Substitutions in a minibinder against a Helicobacter HIT family hydrolase

The target was a HIT family hydrolase from Helicobacter.

Target sequence: MDILYGPWREAYFTSECSECVFCDIVNSPLNDEINKVVFRNNDLFIVMNKYPYTPGHILIIPNMHIDSPEKLPKDIWLNMCSIAQDSMNILYEYGASGINMGMNIKSAAGAGIPKHLHLHLLPRWNGDTNFITTIGNTRSYGVNFDDIYKRIKILANKYLSTTKNTP

Starting binder sequence: GEELVEKLYAVLEKLTKEELVKVMNDEEGFDLYPKLLDIANEMDETYANEEERKEYEKEFDYYLEKFKKQIEEVLN

Here is the predicted structure of the unmutated complex.
């Protein structure tokens, strides 16, 4: 079982991949708490955004070092979409009033990591009330961020763990 | 990118709750706040070298000044 992702495995472990924070996370599962990973499986992982637009802003990221969705195997792309669908439950139970979902692809705009695809799930609140509260606590952001992480990880375990038993 | 994010929050901390809501509901403010955070995230996520970091800092400062001007316009 050492060759699960055969055709792309060499690129995954090359120097090109070694300059990618997301590849580093894929290769370092023992650091998931430090790296704020809330879910991972054989195809993808979910991480909290380091500088979130709103509390609970997460990224769904394929393990493959790919810069555009059409380069992903169809089943991995569909799994990402399925996980994104289930992840709505995480963000709504966390307290979101709405959710923006999207990705920037082929970034002439320079958003995100240009060489490693990532899907944004961005919780939104009615009237920005929770957002304003978050900004007001920015000086203690590190403590609040860890509490947010623990909450999101519990919710991810609740809503995403049911897929790990599928043969 | 943490130093950049602190500069952004220093600007926002000067605003009252009502002022912040006005700014964030303005069409241009809604674009500039995420843009500034994207620059800070990208700088860290790409492992930018010293020269690349200077370019990210320049881009950040450009949009931060635009954001400051937009704040003044919205609140007048």
């Amino acid at each position: 079982m050492d060759i699960l992702y055969g055709p792309w495995r060499e690129a995954y472990f090359t120097s090109e991949c070694s300059e990618c924070v997301f590849c580093d996370i894929v290769n370092s599962p023992l650091n998931d708490e430090i790296n704020k990973v809330v879910f991972r499986n054989n195809d993808l992982f979910i991480v909290m955004n380091k500088y979130p637009y709103t509390p609970g802003h997460i990224l769904i990221i394929p393990n493959m070092h790919i810069d555009s969705p059409e380069k992903l195997p169809k089943d991995i792309w569909l799994n990402m979409c399925s996980i994104a669908q289930d992840s709505m439950n995480i963000l709504y139970e966390y307290g979101a009033s709405g959710i923006n979902m999207g990705m920037n692809i082929k970034s002439a705009a320079g958003a995100g990591i240009p060489k490693h695809l990532h899907l944004h799930l961005l919780p939104r609140w009615n009237g920005d009330t929770n957002f304003i509260t978050t900004i007001g606590n920015t000086r203690s952001y590190g403590v609040n961020f860890d509490d947010i992480y623990k909450r999101i990880k519990i919710l991810a375990n609740k809503y995403l763990s049911t897929t790990k038993n599928t043969p | 990118g943490e130093e950049l994010v602190e500069k952004l929050y220093a600007v926002l901390e000067k605003l009252t709750k009502e002022e912040l809501v006005k700014v964030m509901n303005d069409e241009e403010g809604f674009d500039l706040y995420p843009k500034l955070l994207d620059i800070a995230n990208e700088m860290d996520e790409t492992y930018a070298n010293e020269e690349e970091r200077k370019e990210y800092e320049k881009e950040f400062d450009y949009y931060l000044e635009k954001f400051k001007k937009q704040i003044e316009e919205v609140l007048n």

Every structure and binding outcome described here was computed rather than measured.

The first trial made the substitution E2G in helix 1 of the binder, where Glu2 formed a backbone hydrogen bond with target Tyr51. In predicted binding, E2G was a step backward from the reference, meaning the best design so far, here the starting one. The variant could not be placed confidently on the target. Glycine can still form backbone hydrogen bonds, so its flexibility may have been the problem, loosening the start of the helix.

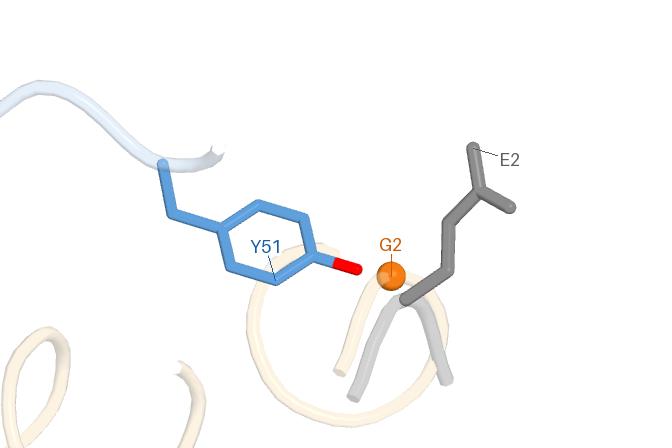
E2G near target Tyr51, with the variant overlaid on the reference pose, the old side chain in gray, the new residue in orange and the target in blue. Dashes in these pictures mark polar contacts in a single prediction; the text follows the consensus of the predictions, so the two can differ.

Trial 2 tested N41T in helix 3. Binder Asn41 hydrogen-bonded to target Asn49 and the backbone of Tyr51, and also rested against that tyrosine. With N41T applied, predicted binding was maintained, and the reference stayed unchanged. Threonine only grazed those residues, while binder Leu37 gained contact with target Tyr51 and binder Tyr33 left target Phe131. The asparagine's hydrogen bonds appeared dispensable.

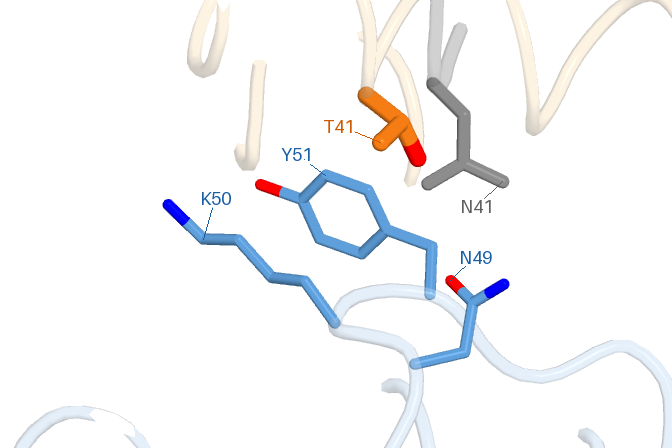
N41T beside target Asn49, Lys50 and Tyr51.

Trial 3 combined D38S and D44S in helix 3. Asp38 lay against target Tyr53 and hydrogen-bonded to it, while Asp44 formed a salt bridge with target Lys50 and a hydrogen bond with Tyr51. Next to the reference, this variant was predicted to bind worse. No reliable pose emerged. Short, uncharged serines probably could not replace these interactions, though either substitution might have been responsible.

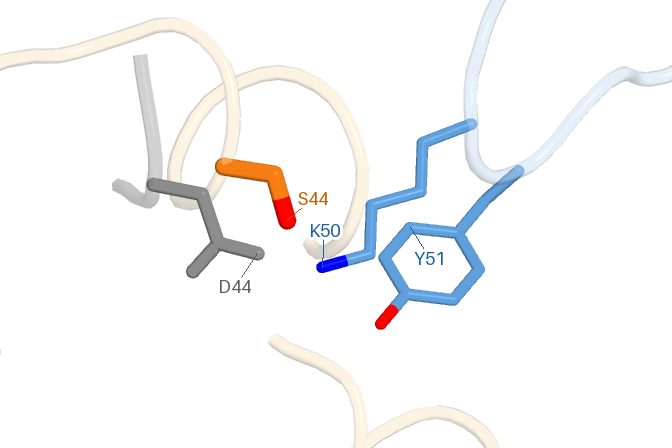
D44S with target Lys50 and Tyr51.

Trial 4 introduced Y33Q in helix 3, where Tyr33 touched target Tyr53 and Phe131 and hydrogen-bonded to the Tyr53 backbone. In modelled binding, it was neither a gain nor a loss, and it was not kept. Glutamine made only faint contact with Tyr53, suggesting that the aromatic ring mattered less than its contacts implied.

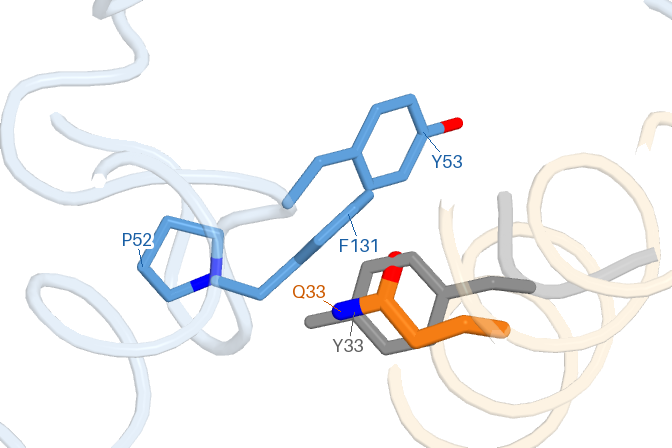
Y33Q among target Pro52, Tyr53 and Phe131.

Trial 5 paired N41S with E45G in helix 3. Asn41 bonded to target Asn49 and Tyr51, and Glu45 leaned on target Val21 and Ile113. With both applied, binding was expected to fall. The complex could not be modelled with confidence. Glycine may have removed useful packing and weakened the helix, but its effect was not separated from the serine's.

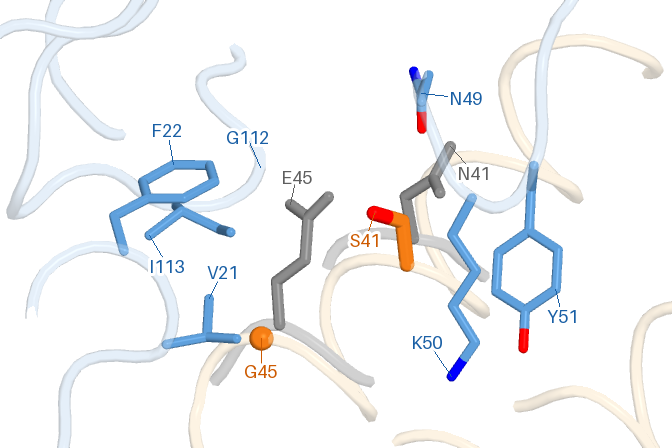
E45G and N41S with nearby target residues, including Val21, Asn49, Tyr51 and Ile113.

Trial 6 made E6Y in helix 1 and Y47H in a binder loop. Glu6 only brushed target Arg139, whereas Tyr47 lay across target Glu19, Val21 and Asp24, hydrogen-bonding to the last. Compared with the reference, the variant bound worse in the predictions, and its placement was uncertain. The smaller histidine may have covered that patch poorly, or a bulky residue may have been unsuitable at position 6.

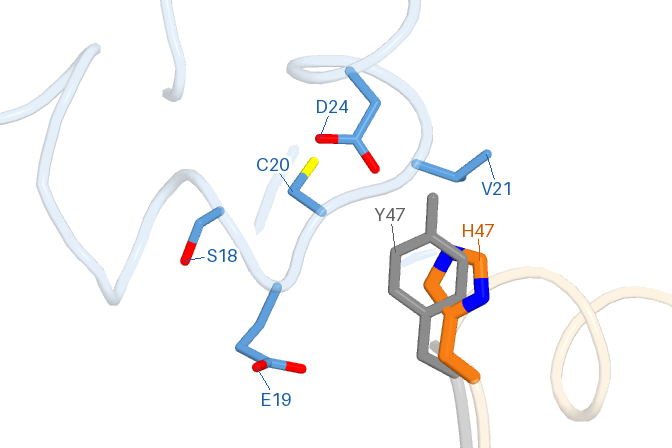
Y47H overlaid on the reference pose, near target Glu19, Val21 and Asp24.

Trial 7 tested E6Q alone, replacing the glutamate at the edge of target Arg139. In computed binding, E6Q was level with the reference and was set aside. Glutamine held no steady contact with the target, so the negative charge here probably contributed little.

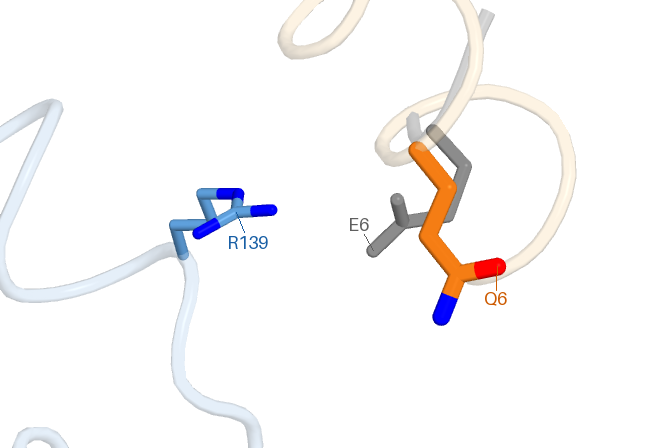
E6Q near target Arg139.

Trial 8 combined L20F in helix 2 with D38A. Leu20 sat against target Ile132, and Asp38 hydrogen-bonded to target Tyr53. With these substitutions, predicted binding was reduced, and no dependable pose was found. Phenylalanine might have crowded its site, and alanine could not supply the hydrogen bond. Both variants lacking Asp38 had fared worse, although neither isolated that loss.

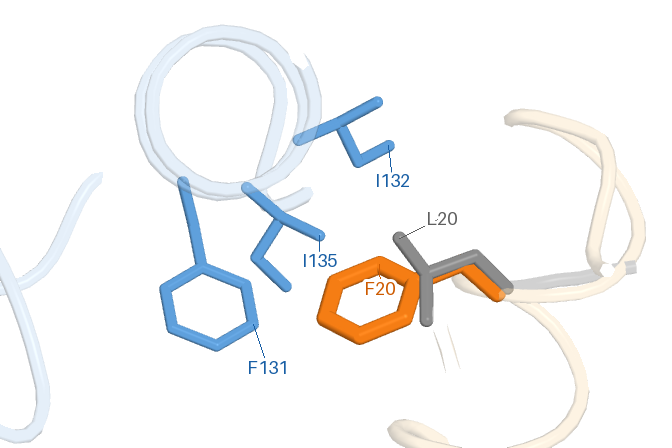
L20F overlaid on the reference pose, beside target Phe131, Ile132 and Ile135.

Trial 9 brought together E6D and E42Q. Glu6 skimmed target Arg139, and Glu42, in helix 3, touched target Gly112. The variant was predicted to bind about as well as the reference, which was retained. Asp6 formed a salt bridge with Arg139, Gln42 still met Gly112, and binder Tyr33 reached target Ile135. The salt bridge may have earned little because charged groups give up favorable interactions with water when they pair.

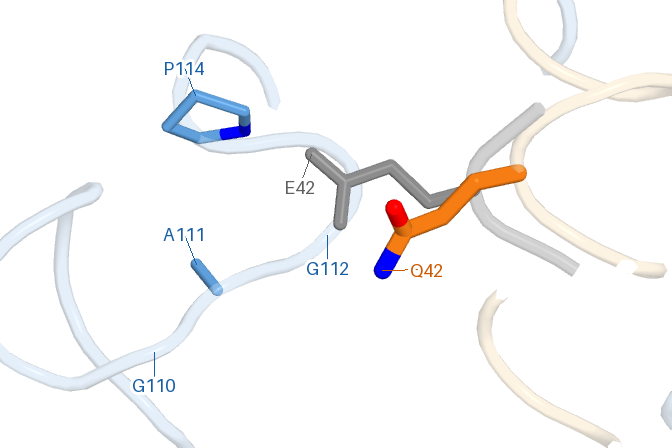
E42Q beside target Gly110, Ala111, Gly112 and Pro114.

Trial 10 made V5T in helix 1, where Val5 nestled against target Tyr51. For predicted binding, this was a step down from the reference. The variant had no well-defined position on the target. Threonine resembles valine in shape but exchanges a methyl for a hydroxyl, suggesting that this contact needed a nonpolar surface.

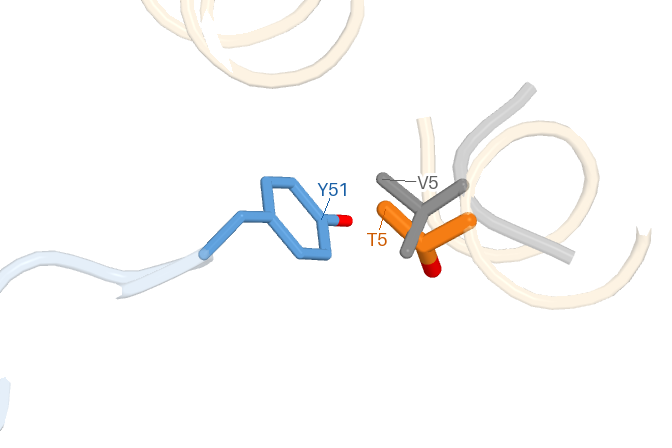
V5T next to target Tyr51.

Trial 11 tested P34A in helix 3, where Pro34 contacted target Tyr53. With P34A applied, predicted binding was enhanced, and the variant became the reference. Alanine preserved the contact, and binder Phe30 gained packing against target Tyr53 and Leu122. Proline lacks the backbone amide hydrogen used in helical bonding, so alanine may have let the helix settle more favorably against the target.

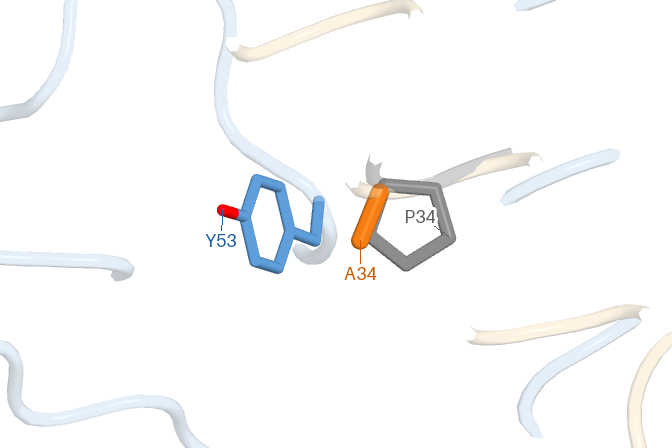
P34A next to target Tyr53.

Trial 12 added E13G and N41T. Glu13, in helix 1, had paired with target Arg139 in the starting design but had no steady partner in the current reference, while Asn41 still bonded to target Asn49 and Tyr51. Next to the reference, the variant was predicted to bind better, and both substitutions were carried forward.

Gly13 lightly touched target Gly136, and Thr41 grazed target Asn49, Lys50 and Tyr51. Binder Asp44 gained packing against Lys50, but binder Glu6 lost a salt bridge it had made to Arg139 in the preceding model, and binder Tyr47 lost packing against target Asp24. These contacts did not explain the gain. N41T had been neutral in an earlier background, and neither substitution could be credited alone.

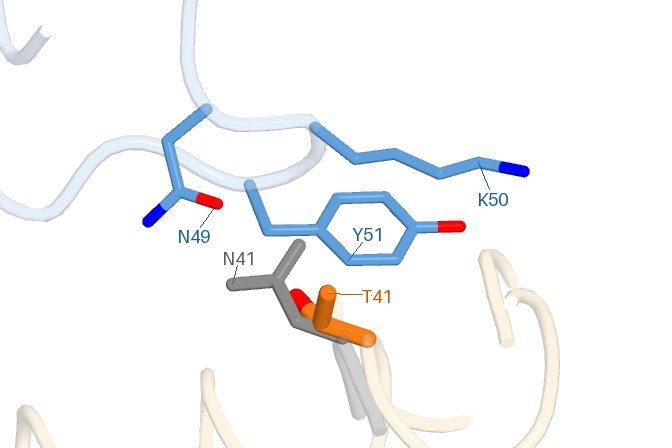
N41T with target Asn49, Lys50 and Tyr51.

Trial 13 made E18S in helix 2, where Glu18 had no lasting contact with the target. In predicted binding, it brought neither gain nor loss and was not adopted. Serine likewise found no partner, consistent with a position outside the interface.

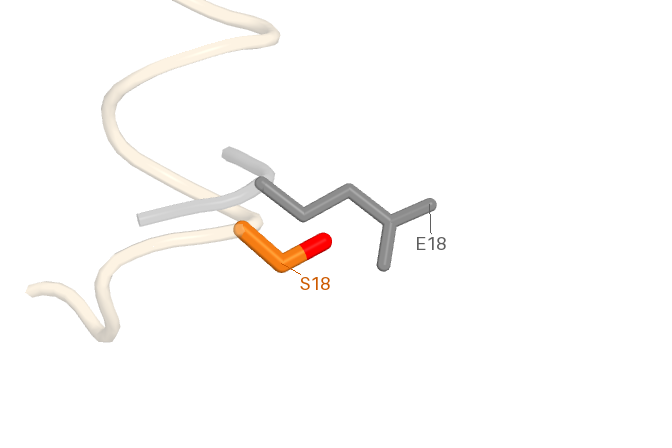
E18S, with no target residue close enough to draw.

Trial 14 combined L37M and E45Y in helix 3. Leu37 lay against target Tyr51 and Tyr53, and Glu45 now touched only target Val21. With both applied, modelled binding was maintained, and the reference stood. Met37 kept the leucine's partners, while Tyr45 contacted target Val21, Phe22, Lys50 and Ile113 and hydrogen-bonded to the Lys50 backbone. Either these added contacts were worth little or the methionine offset them.

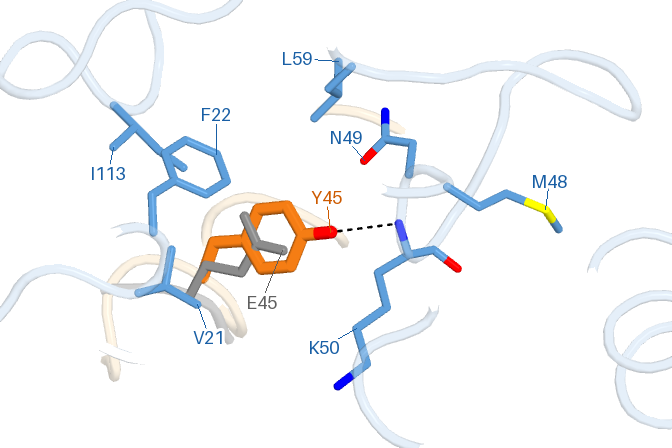
E45Y among target residues including Val21, Phe22, Lys50 and Ile113.

Trial 15 tested E45W alone, again replacing the glutamate that rested on target Val21. Compared with the reference, this variant was predicted to bind far better, and it took over as the reference. Trp45 packed against target Val21, Phe22, Asn49, Lys50, Leu59 and Ile113, and binder Thr41 settled against Lys50. The large indole probably filled this mostly hydrophobic pocket better than a charged glutamate could. It also reached Asn49 and Leu59, where tyrosine had not packed.

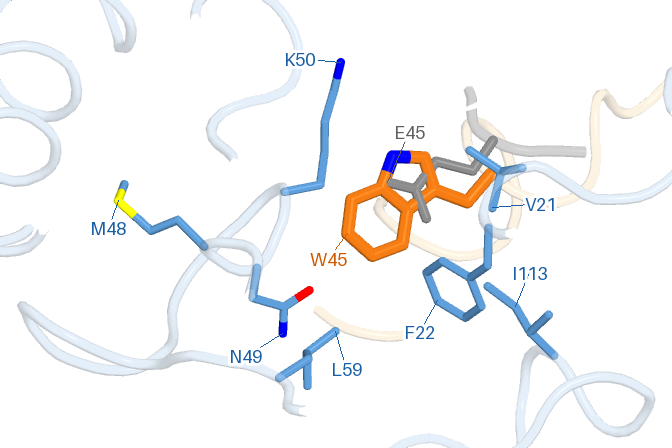
E45W among target residues including Val21, Phe22, Leu59 and Ile113.

Trial 16 made E2D, shortening a residue that now both touched target Tyr51 and formed a backbone hydrogen bond with it. In expected binding, E2D matched the reference and was not kept. Asp2 retained the backbone bond and traded the packing for a further hydrogen bond to Tyr51. Binder Met24 lost packing with target Phe131, as did binder Thr41 with target Lys50. Together with E2G, this suggested that position 2 tolerated a shorter acidic side chain more readily than having none.

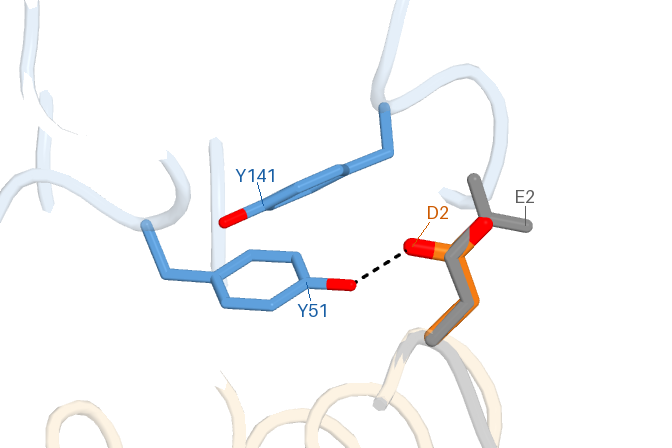
E2D near target Tyr51 and Tyr141.

Trial 17 paired L20K in helix 2 with K35R in helix 3. Leu20 rested on target Ile132, while Lys35 had no steady target contact. With both applied, predicted binding was enhanced, and the variant became the reference. Lys20 lay along target Thr133 and Ile135, hydrogen-bonding to their backbones and to Asn137, whereas Arg35 found no stable partner. Binder Leu12, Lys17 and Val21 gained contacts with target Ile135, Thr133 and Gly127, respectively, and binder Met24 lost target Phe131.

Lysine offers a nonpolar stem for packing and an amine that can donate hydrogen bonds to carbonyls, which neither leucine nor phenylalanine has. That made L20K the likelier contributor, although it was never tested alone.

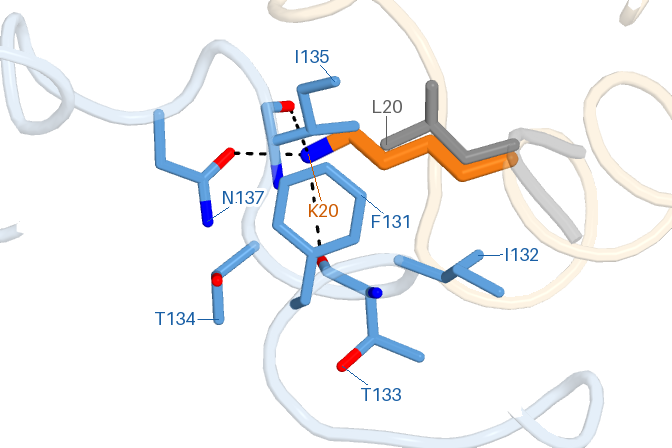
L20K beside target residues including Ile132, Thr133, Ile135 and Asn137.

The best design overall carried E13G, L20K, P34A, K35R, N41T and E45W. It was predicted to bind far better than the starting design, with a confidently modelled interface.

Final binder sequence: GEELVEKLYAVLGKLTKEEKVKVMNDEEGFDLYARLLDIATEMDWTYANEEERKEYEKEFDYYLEKFKKQIEEVLN

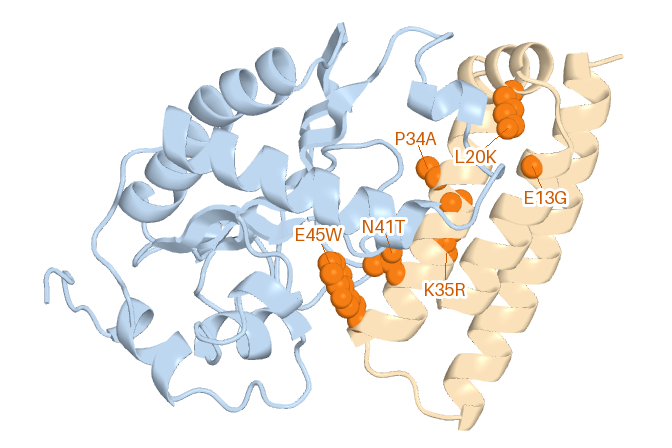
The final complex, with the target in pale blue, the binder in pale orange and the side chains that differ from the start as orange spheres.

Against this target, the predictions favored an interface carried mainly by binder helix 3. The clearest preference was for tryptophan at position 45, in the pocket lined by target Val21, Phe22, Leu59 and Ile113. Alanine was preferred to proline at position 34, where it joined binder Phe30, Tyr33 and Leu37 around target Tyr53. Nonpolar Val5 suited target Tyr51. With less certainty, since the evidence came from paired substitutions, the predictions favored aspartates at binder positions 38 and 44 for target Tyr53 and Lys50, tyrosine at 47 for target Asp24, and lysine at 20 for the target backbone at Thr133 and Ile135.

The predictions argued against glycine at binder position 2 and polar threonine at 5 and, more tentatively, against trimming the side chains at 38, 44, 45 or 47. Extra polar contacts at positions 2 and 6 came with no predicted benefit, while the largest gain came from a large aromatic side chain in the hydrophobic pocket.